Biochemist: A tryptophan in a loop stands out at this site on the target, a bacterial ABC transporter related protein. We start from a 69-residue minibinder.

Target: MQLQQLVLGYQQPLTNPINWRVAAGERWALIGPNGSGKSLLLKTLSGQLSPLGGNLVWSSGVRWVYLAQEHPRPSLWPLSGRDWLGAMGVQPATLPLIEHLVDRRLDQLSGGQWQLLRLASVLGSQAEVILLDEPSNHLDVQVRSQSLALLARLQPHQSLVMAGHDQDFIQASGALEYRMELLQHAS

Starting binder: MSYEEKRKYYFKELSKLADKLIKIAKDATEEEKEVLKKYIKLEISQDFSEKKAEDLIKEFRELIKKRKQ

Structure prediction before any mutation:
């Protein structure tokens, strides 16, 4: 994945043009203050927004998955955690940390258990690039620790780009840091 | 409608049908579960489209109709 003078924004530029390269197997955390464009960059990478300028270039055949910051829990769906993982091709036995959740219905999970299941479903997938928006937000210490353990199971060829402002989580993950820069206004 | 709003709209529409199914029967068949699983995969992947979401919702609705016969 390569960004060539990429300009982010909804209608007006939010950031200076971005030049950035993420190679296979690299793990990156987007850092910066709220409003610095971390989520906007992830939405642009995931095709939810078009860049205002520049180029976003993916290597041929690269597939990605995107974990949004929030997802409505499908509380009315007759699915278990096993069904959810199965939709992404994830076998629970390969992820012992979440194995105790798989036979519960999705509506019976706590918020933290739901987040672990969501993380497990994308981190255990066959995607080459995994995009995570605020994966550690509002997690208690135990769920945070389990989330780090799931991140550690990424395959060597899998790349990660995550947005977050939890510095302890980012440091514990061992990810490289990419600092977002706000657009300087012309006068 | 934004892309995010489109995803929320189709998730909500499918959830209404899932609620209707549970009121008719306590659990889903494997065939019904497969449609829901296909939607989960579609929603978080680069393959999402309104057409694909609509097709899955139509398929799920037809499966529910078979239950009433």
């Amino acid at each position: 994945m390569q960004l060539q003078q990429l300009v982010l924004g909804y209608q007006q530029p939010l950031t200076n043009p971005i030049n950035w390269r993420v190679a296979a197997g690299e793990r990156w955390a987007l850092i910066g203050p709220n409003g610095s464009g971390k989520s906007l960059l992830l939405k642009t990478l995931s095709g939810q927004l078009s860049p205002l300028g520049g180029n976003l270039v993916w290597s041929s055949g690269v597939r990605w998955v995107y974990l949004a910051q929030e997802h409505p829990r499908p509380s009315l769906w007759p699915l278990s955690g096993r069904d959810w993982l199965g939709a992404m091709g994830v076998q629970p036995a390969t992820l012992p940390l979440i194995e105790h959740l798989v036979d519960r219905r999705l509506d019976q999970l706590s918020g933290g258990q739901w987040q672990l299941l969501r993380l497990a479903s994308v981190l255990g997938s066959q995607a080459e690039v995994i995009l995570l928006d605020e994966p550690s937000n509002h997690l208690d210490v135990q769920v945070r620790s389990q989330s780090l353990a799931l991140l550690a199971r990424l395959q060597p060829h899998q790349s990660l780009v995550m947005a977050g402002h939890d510095q302890d989580f980012i440091q514990a993950s061992g990810a490289l840091e990419y600092r977002m820069e706000l657009l300087q206004h012309a006068s | 409608m934004s892309y995010e709003e489109k995803r929320k709209y189709y998730f909500k529409e499918l959830s209404k049908l899932a609620d209707k199914l549970i009121k008719i029967a306590k659990d889903a068949t494997e065939e019904e579960k497969e449609v829901l699983k296909k939607y989960i995969k579609l929603e978080i992947s680069q393959d999402f489209s309104e057409k694909k979401a609509e097709d899955l919702i139509k398929e799920f609705r037809e499966l529910i109709k078979k239950r009433k016969q």

How do they meet?

Structural biologist: The binder's second helix runs past that tryptophan, W77, and target residues D83, W84, A87 and M88, reaching a strand at Y66. Every structure here, and every verdict on binding, is computed rather than measured. Each candidate carries swaps in the binder and is compared with the baseline, the best design so far.

Biochemist: Does the candidate with E4→M and I40→F retain less affinity than the baseline?

Structural biologist: Yes, less is predicted. M4 only grazes the target. F40 keeps the isoleucine's contacts with target W77, W84 and A87 and adds M88, so the contacts don't explain the decline.

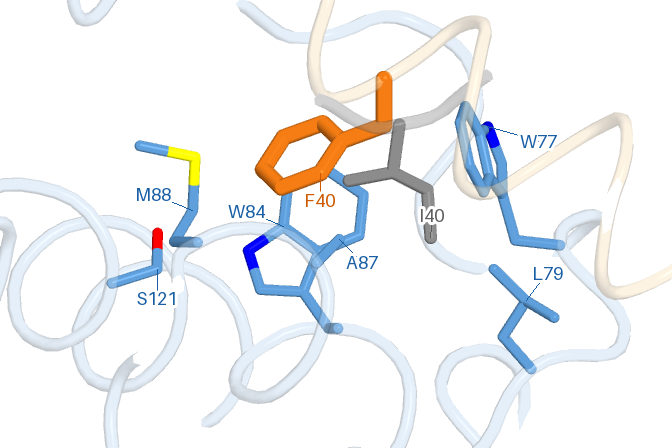
I40→F near target W77, W84, A87 and M88, with the old side chain gray, the new one orange and target residues blue. In every panel, a dashed line is a polar contact in that particular model; the text follows the consensus of the predictions, so the two can differ.

Biochemist: Does binding survive E4→R and A28→R intact?

Structural biologist: No, it is predicted to weaken sharply, and no reliable placement emerges. E4 had no steady contact, while A28 lay against target P78. A long, charged arginine may suit that spot poorly, but either swap could be responsible.

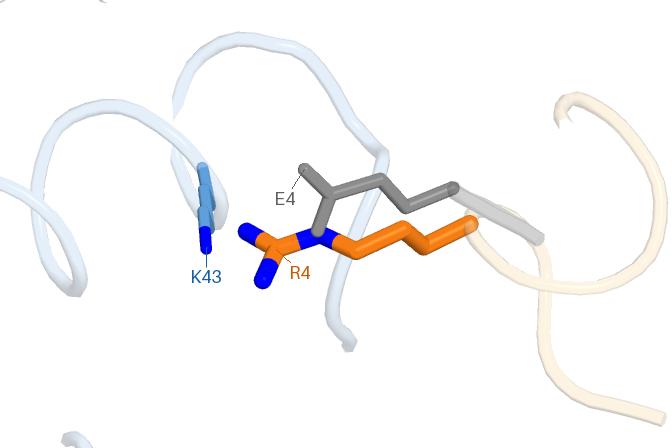
E4→R near target K43, with the variant laid onto the earlier design's pose.

Biochemist: Briefly: Y3→N, D19→F and S45→F, and binding?

Structural biologist: They impair it, in the model. Position 3 remains without a steady partner, F19 brushes target W77, and F45 settles against target V65, M88 and S125, where serine only skimmed W64. Added hydrophobic contact evidently guarantees nothing.

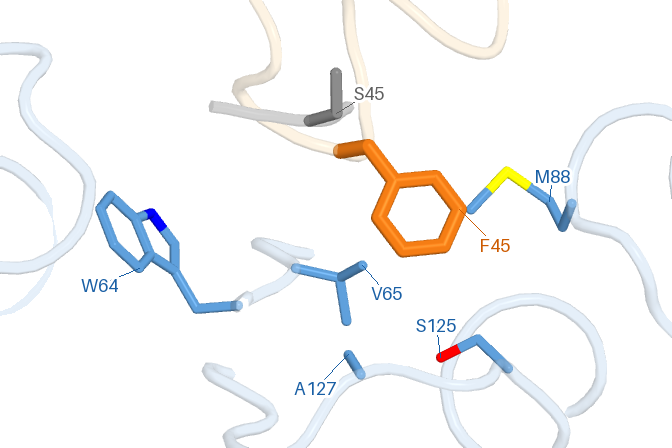
S45→F with target W64, V65, M88 and S125.

Biochemist: I'm curious whether K33→M with L36→M leaves the target bound more firmly.

Structural biologist: No, far less firmly by prediction, with no dependable arrangement. K33 lay along target L79 and formed a salt bridge with D83, while L36 covered target W77, P78 and L79. Methionine offers neither lysine's charge nor leucine's branched shape, and either loss might matter.

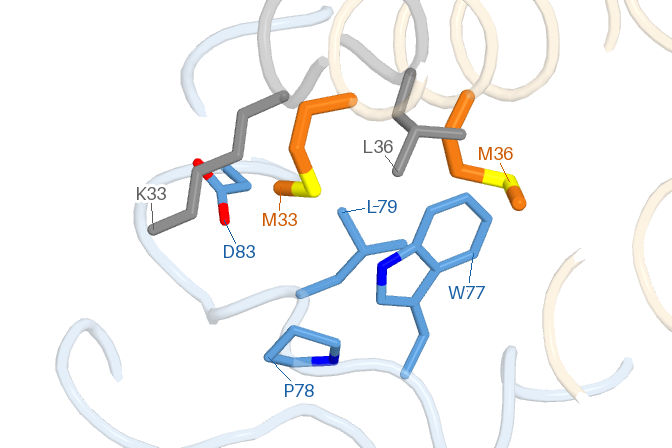
L36→M and K33→M beside target W77, P78, L79 and D83.

Biochemist: Were the binder to carry F11→W and A18→V, how would it fare?

Structural biologist: It is predicted to do better, and becomes the baseline. F11 had no steady contact, but W11's larger ring reaches target H71, P72, P74, W77 and W84. V18 rests against W77, which alanine only brushed. Both plausibly help enclose that tryptophan.

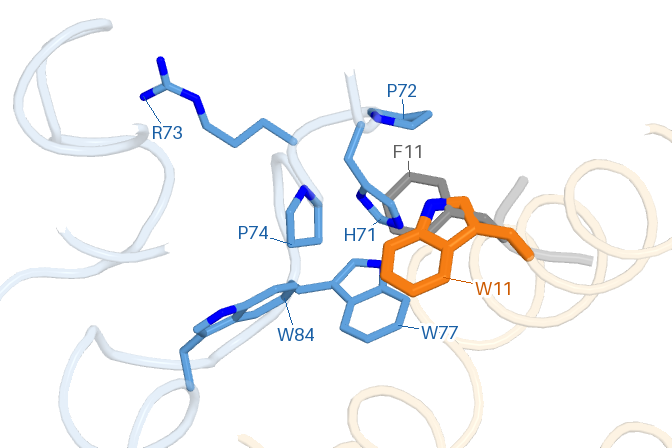
F11→W among target H71, P72, P74, W77 and W84.

Biochemist: In what direction, if any, would L14→A, L36→V and I40→M move binding?

Structural biologist: Steeply downward in the prediction, leaving the placement uncertain. All three original side chains leaned on target W77. Shortening two and making the third more flexible may dismantle its hydrophobic surround.

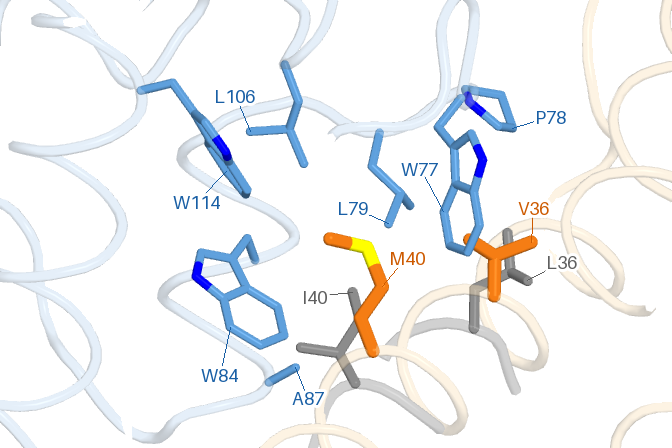
I40→M and L36→V near target W77, P78, L79, W84 and A87.

Biochemist: Does E4→M alone leave less affinity than the baseline has?

Structural biologist: No, about the same is predicted, so the baseline stays. E4 now has a salt bridge with target K43, which methionine trades for glancing contact with target Y10, K43 and Q48. That bridge seems dispensable. This also casts suspicion on I40→F in the first candidate, though the baseline differed.

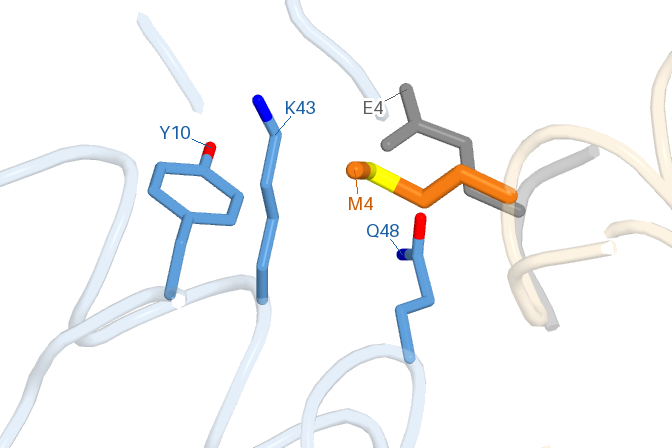
E4→M near target Y10, K43 and Q48.

Biochemist: Does binding survive Y3→V and L14→Y intact?

Structural biologist: No, the model has it weakening. V3 keeps contact with target Q48 and adds a backbone hydrogen bond, and Y14 still meets target W77. But binder S15 loses its hydrogen bond to W77, and binder K33 its bridge to D83. Perhaps the bulkier tyrosine shifts the fit.

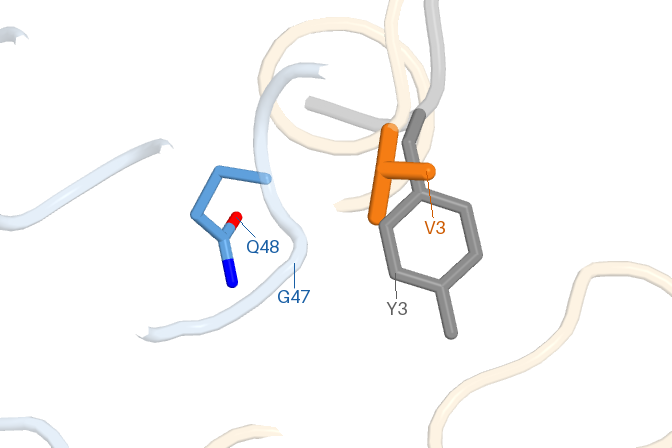
Y3→V beside target G47 and Q48.

Biochemist: What about L14→F with A28→L?

Structural biologist: They impair predicted binding. L28 touches target P78 as alanine did, but F14 loses leucine's hold on target W77. Other binder residues pick up W77, while binder W11 lets go of W84. Both aromatics tried at 14 appear in weaker candidates, though never alone.

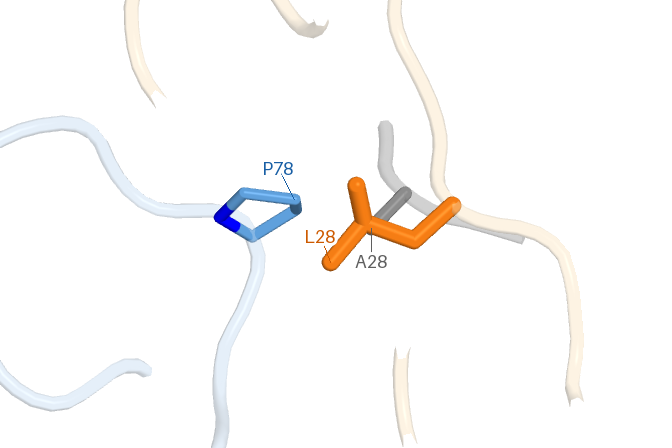
A28→L beside target P78.

Biochemist: I'd like to know whether K33→L holds the target more firmly.

Structural biologist: No, less firmly, as modelled. Leucine only skims target P78, L79 and D83, and binder I40 slips off W77. Lysine probably suits this spot because its long chain can lie on L79 while its charge complements D83.

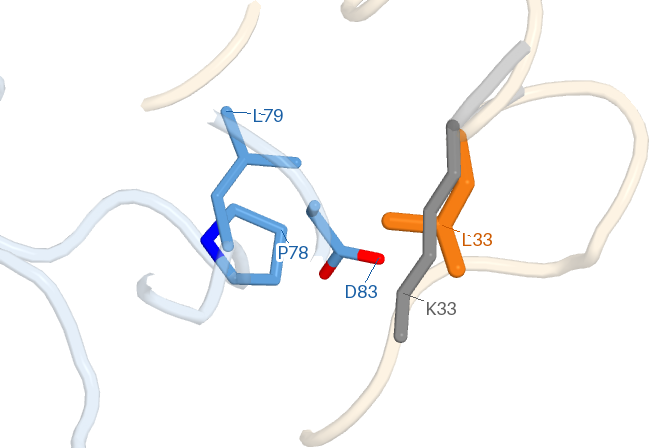
K33→L with target P78, L79 and D83.

Biochemist: How would a binder carrying W11→N fare against the baseline?

Structural biologist: Worse, by prediction. Asparagine merely brushes target W77, giving up the ring's contacts with H71, P72, P74 and W84, and binder E43 no longer rests against H71. This lone swap suggests that the broad aromatic surface contributes.

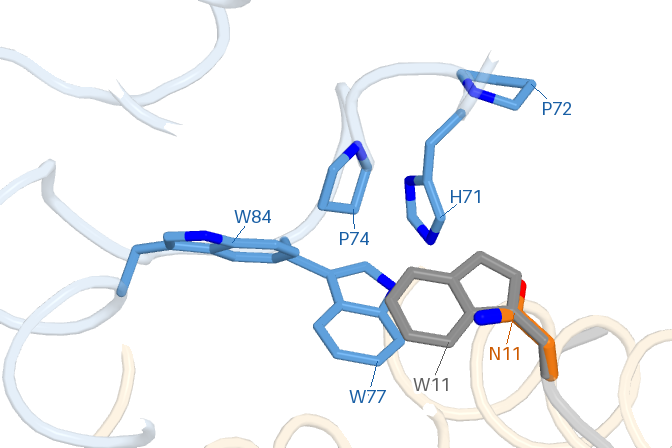
W11→N amid target H71, P72, P74, W77 and W84.

Biochemist: Which way, if any, would I44→H move binding?

Structural biologist: Upward, the prediction says, making this the baseline. Histidine keeps the backbone hydrogen bond with target Y66 and the contacts with W84 and M88, but drops V65. Elsewhere, binder Y3 and E4 gain hydrogen bonds to the backbone of target G47 and S50, respectively, while binder W11 leaves H71. The gain may reflect a reseating of the binder.

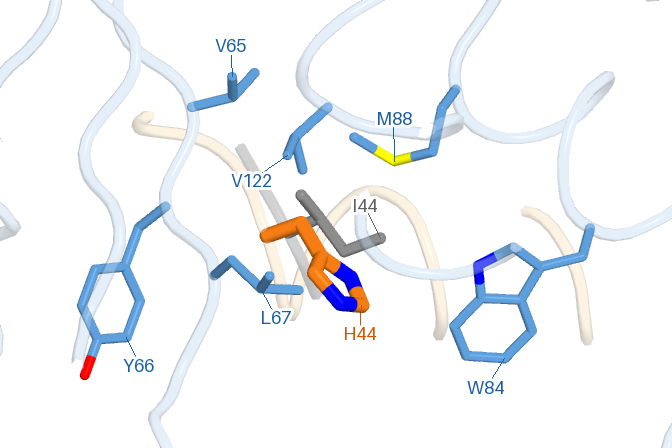
I44→H with target V65, Y66, W84 and M88.

Biochemist: Does the candidate with A25→G, K37→R and E43→A retain less affinity?

Structural biologist: Yes, far less is predicted. R37 preserves the salt bridge to target D83, but A43 cannot make glutamate's hydrogen bond to target H71. G25 loses a faint touch on target P78, and binder E4 its bonds to S50. The H71 bond is one suspect among several.

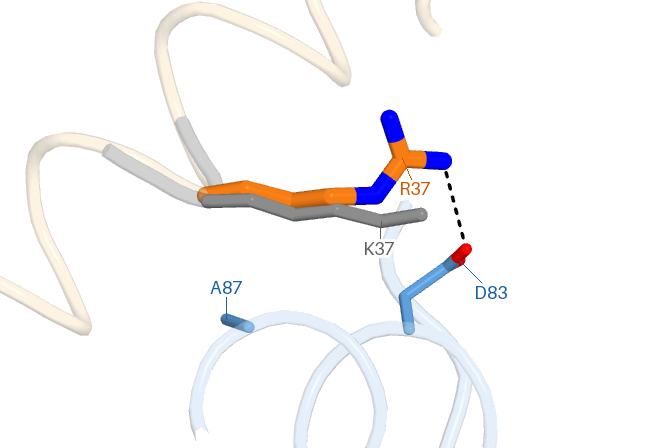
K37→R beside target D83 and A87.

Biochemist: Does binding come through K26→A, K37→Q and E43→K intact?

Structural biologist: No, it falls greatly in the model. A26 gains a backbone hydrogen bond to target R105, but neutral Q37 trades the D83 salt bridge for a hydrogen bond to that residue's backbone, and K43 on the binder loses target H71. Both candidates lacking E43 fare badly, although neither isolates it.

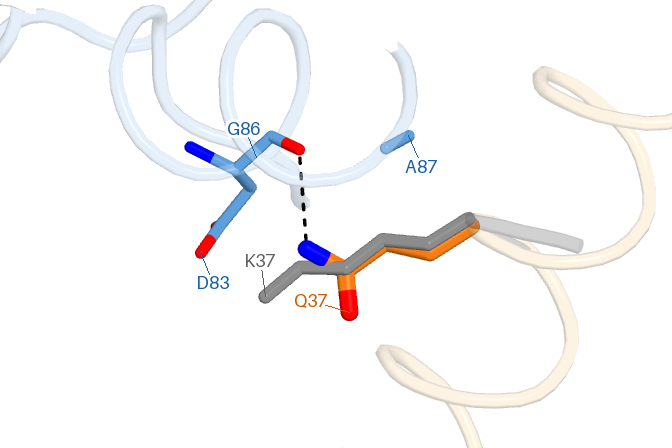
K37→Q near target D83, G86 and A87.

Biochemist: And the effect of S15→D, S45→T and Q46→N?

Structural biologist: They improve predicted binding, and all three join the baseline. D15 has no steady partner, and T45 only grazes the target's strand. N46 keeps glutamine's contacts with target R63 and W64, including the hydrogen bond to W64's backbone, and adds one to V62's backbone. Binder L36 also regains W77. The shorter amide may fit the strand's edge better, though the swaps share the credit.

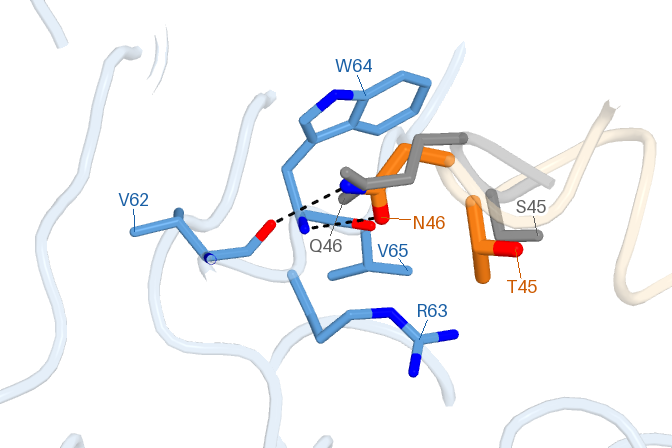
Q46→N and S45→T along target V62, R63, W64 and V65.

Biochemist: I wonder whether I22→G, A28→L and L36→I leave the target bound more firmly.

Structural biologist: No, much less firmly, by prediction. G22 gives up target W77 and nearly all contact with L76. I36 keeps W77 but loses P78 and L79, which L28 now touches, apparently without compensating. Glycine may also loosen the first helix.

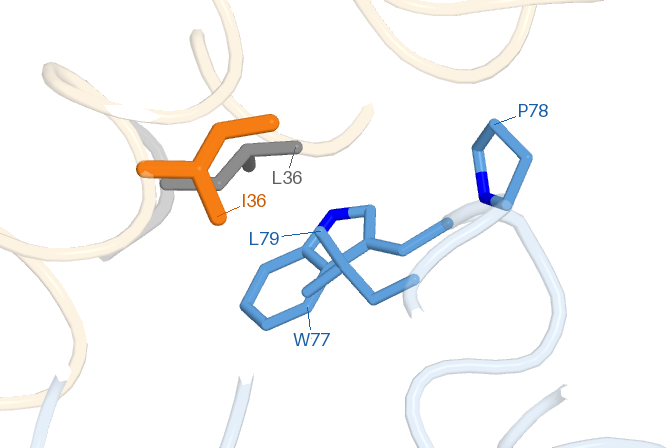
L36→I against target W77, P78 and L79.

Biochemist: Were the binder to carry N46→I, how would it compare?

Structural biologist: Worse, in the model. Isoleucine still lies against target W64, but loses R63, and its side chain cannot hydrogen-bond to the backbone of V62 or W64. Binder I22 and L36 also lose contacts on the W77 loop. The strand's edge seems to prefer a polar partner.

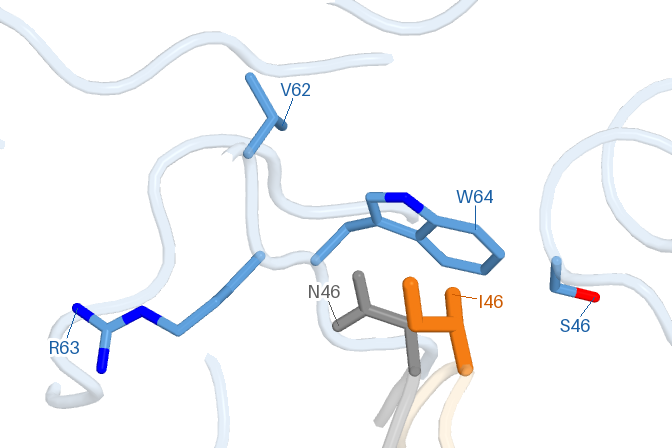
N46→I with target V62, R63 and W64.

Biochemist: Which design comes out best overall?

Structural biologist: The one carrying F11→W, S15→D, A18→V, I44→H, S45→T and Q46→N. Its predicted binding is far better than the start's, and its interface is modelled with confidence.

Final binder: MSYEEKRKYYWKELDKLVDKLIKIAKDATEEEKEVLKKYIKLEHTNDFSEKKAEDLIKEFRELIKKRKQ

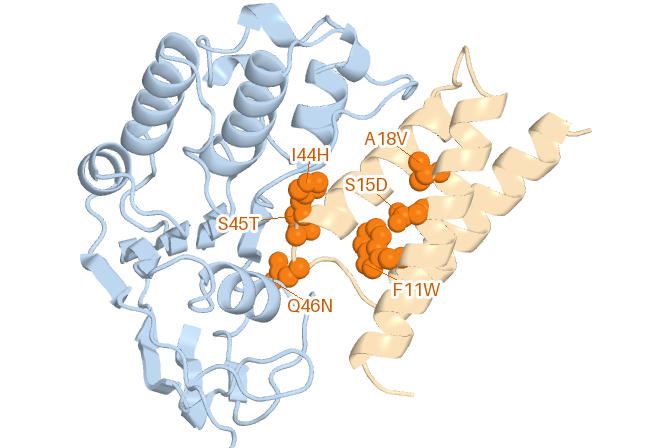
The whole final complex, with the target pale blue, the binder pale orange and side chains that differ from the start as orange spheres.

Biochemist: So what does this target want from a binder?

Structural biologist: The predictions favor a hydrophobic surround for target W77 and its loop, supplied by binder V18, I22, A28, L36, Y39 and I40, with I40 also reaching W84, A87 and M88. Tryptophan beats asparagine at binder position 11, although W11 is not among the final model's steady contacts.

Around that core they favor particular polar partners: binder K33 along target L79, K37 paired with target D83, and E43 hydrogen-bonded to target H71. Binder H44 lies on target W84 and M88 while its backbone bonds to Y66, and N46 offers a short amide to the backbone of target V62 and W64. Binder E4 and R7 meet the target's loop from Q48 to S50, though position 4 tolerated methionine.

They disfavor aliphatic replacements for binder K33 and N46. Less certainly, since those swaps came in groups, they argue against replacing L14, L36, I40 or E43, stripping I22, or enlarging A28. Extra bulk helps only in certain places, and even a close relative of leucine may not stand in for it.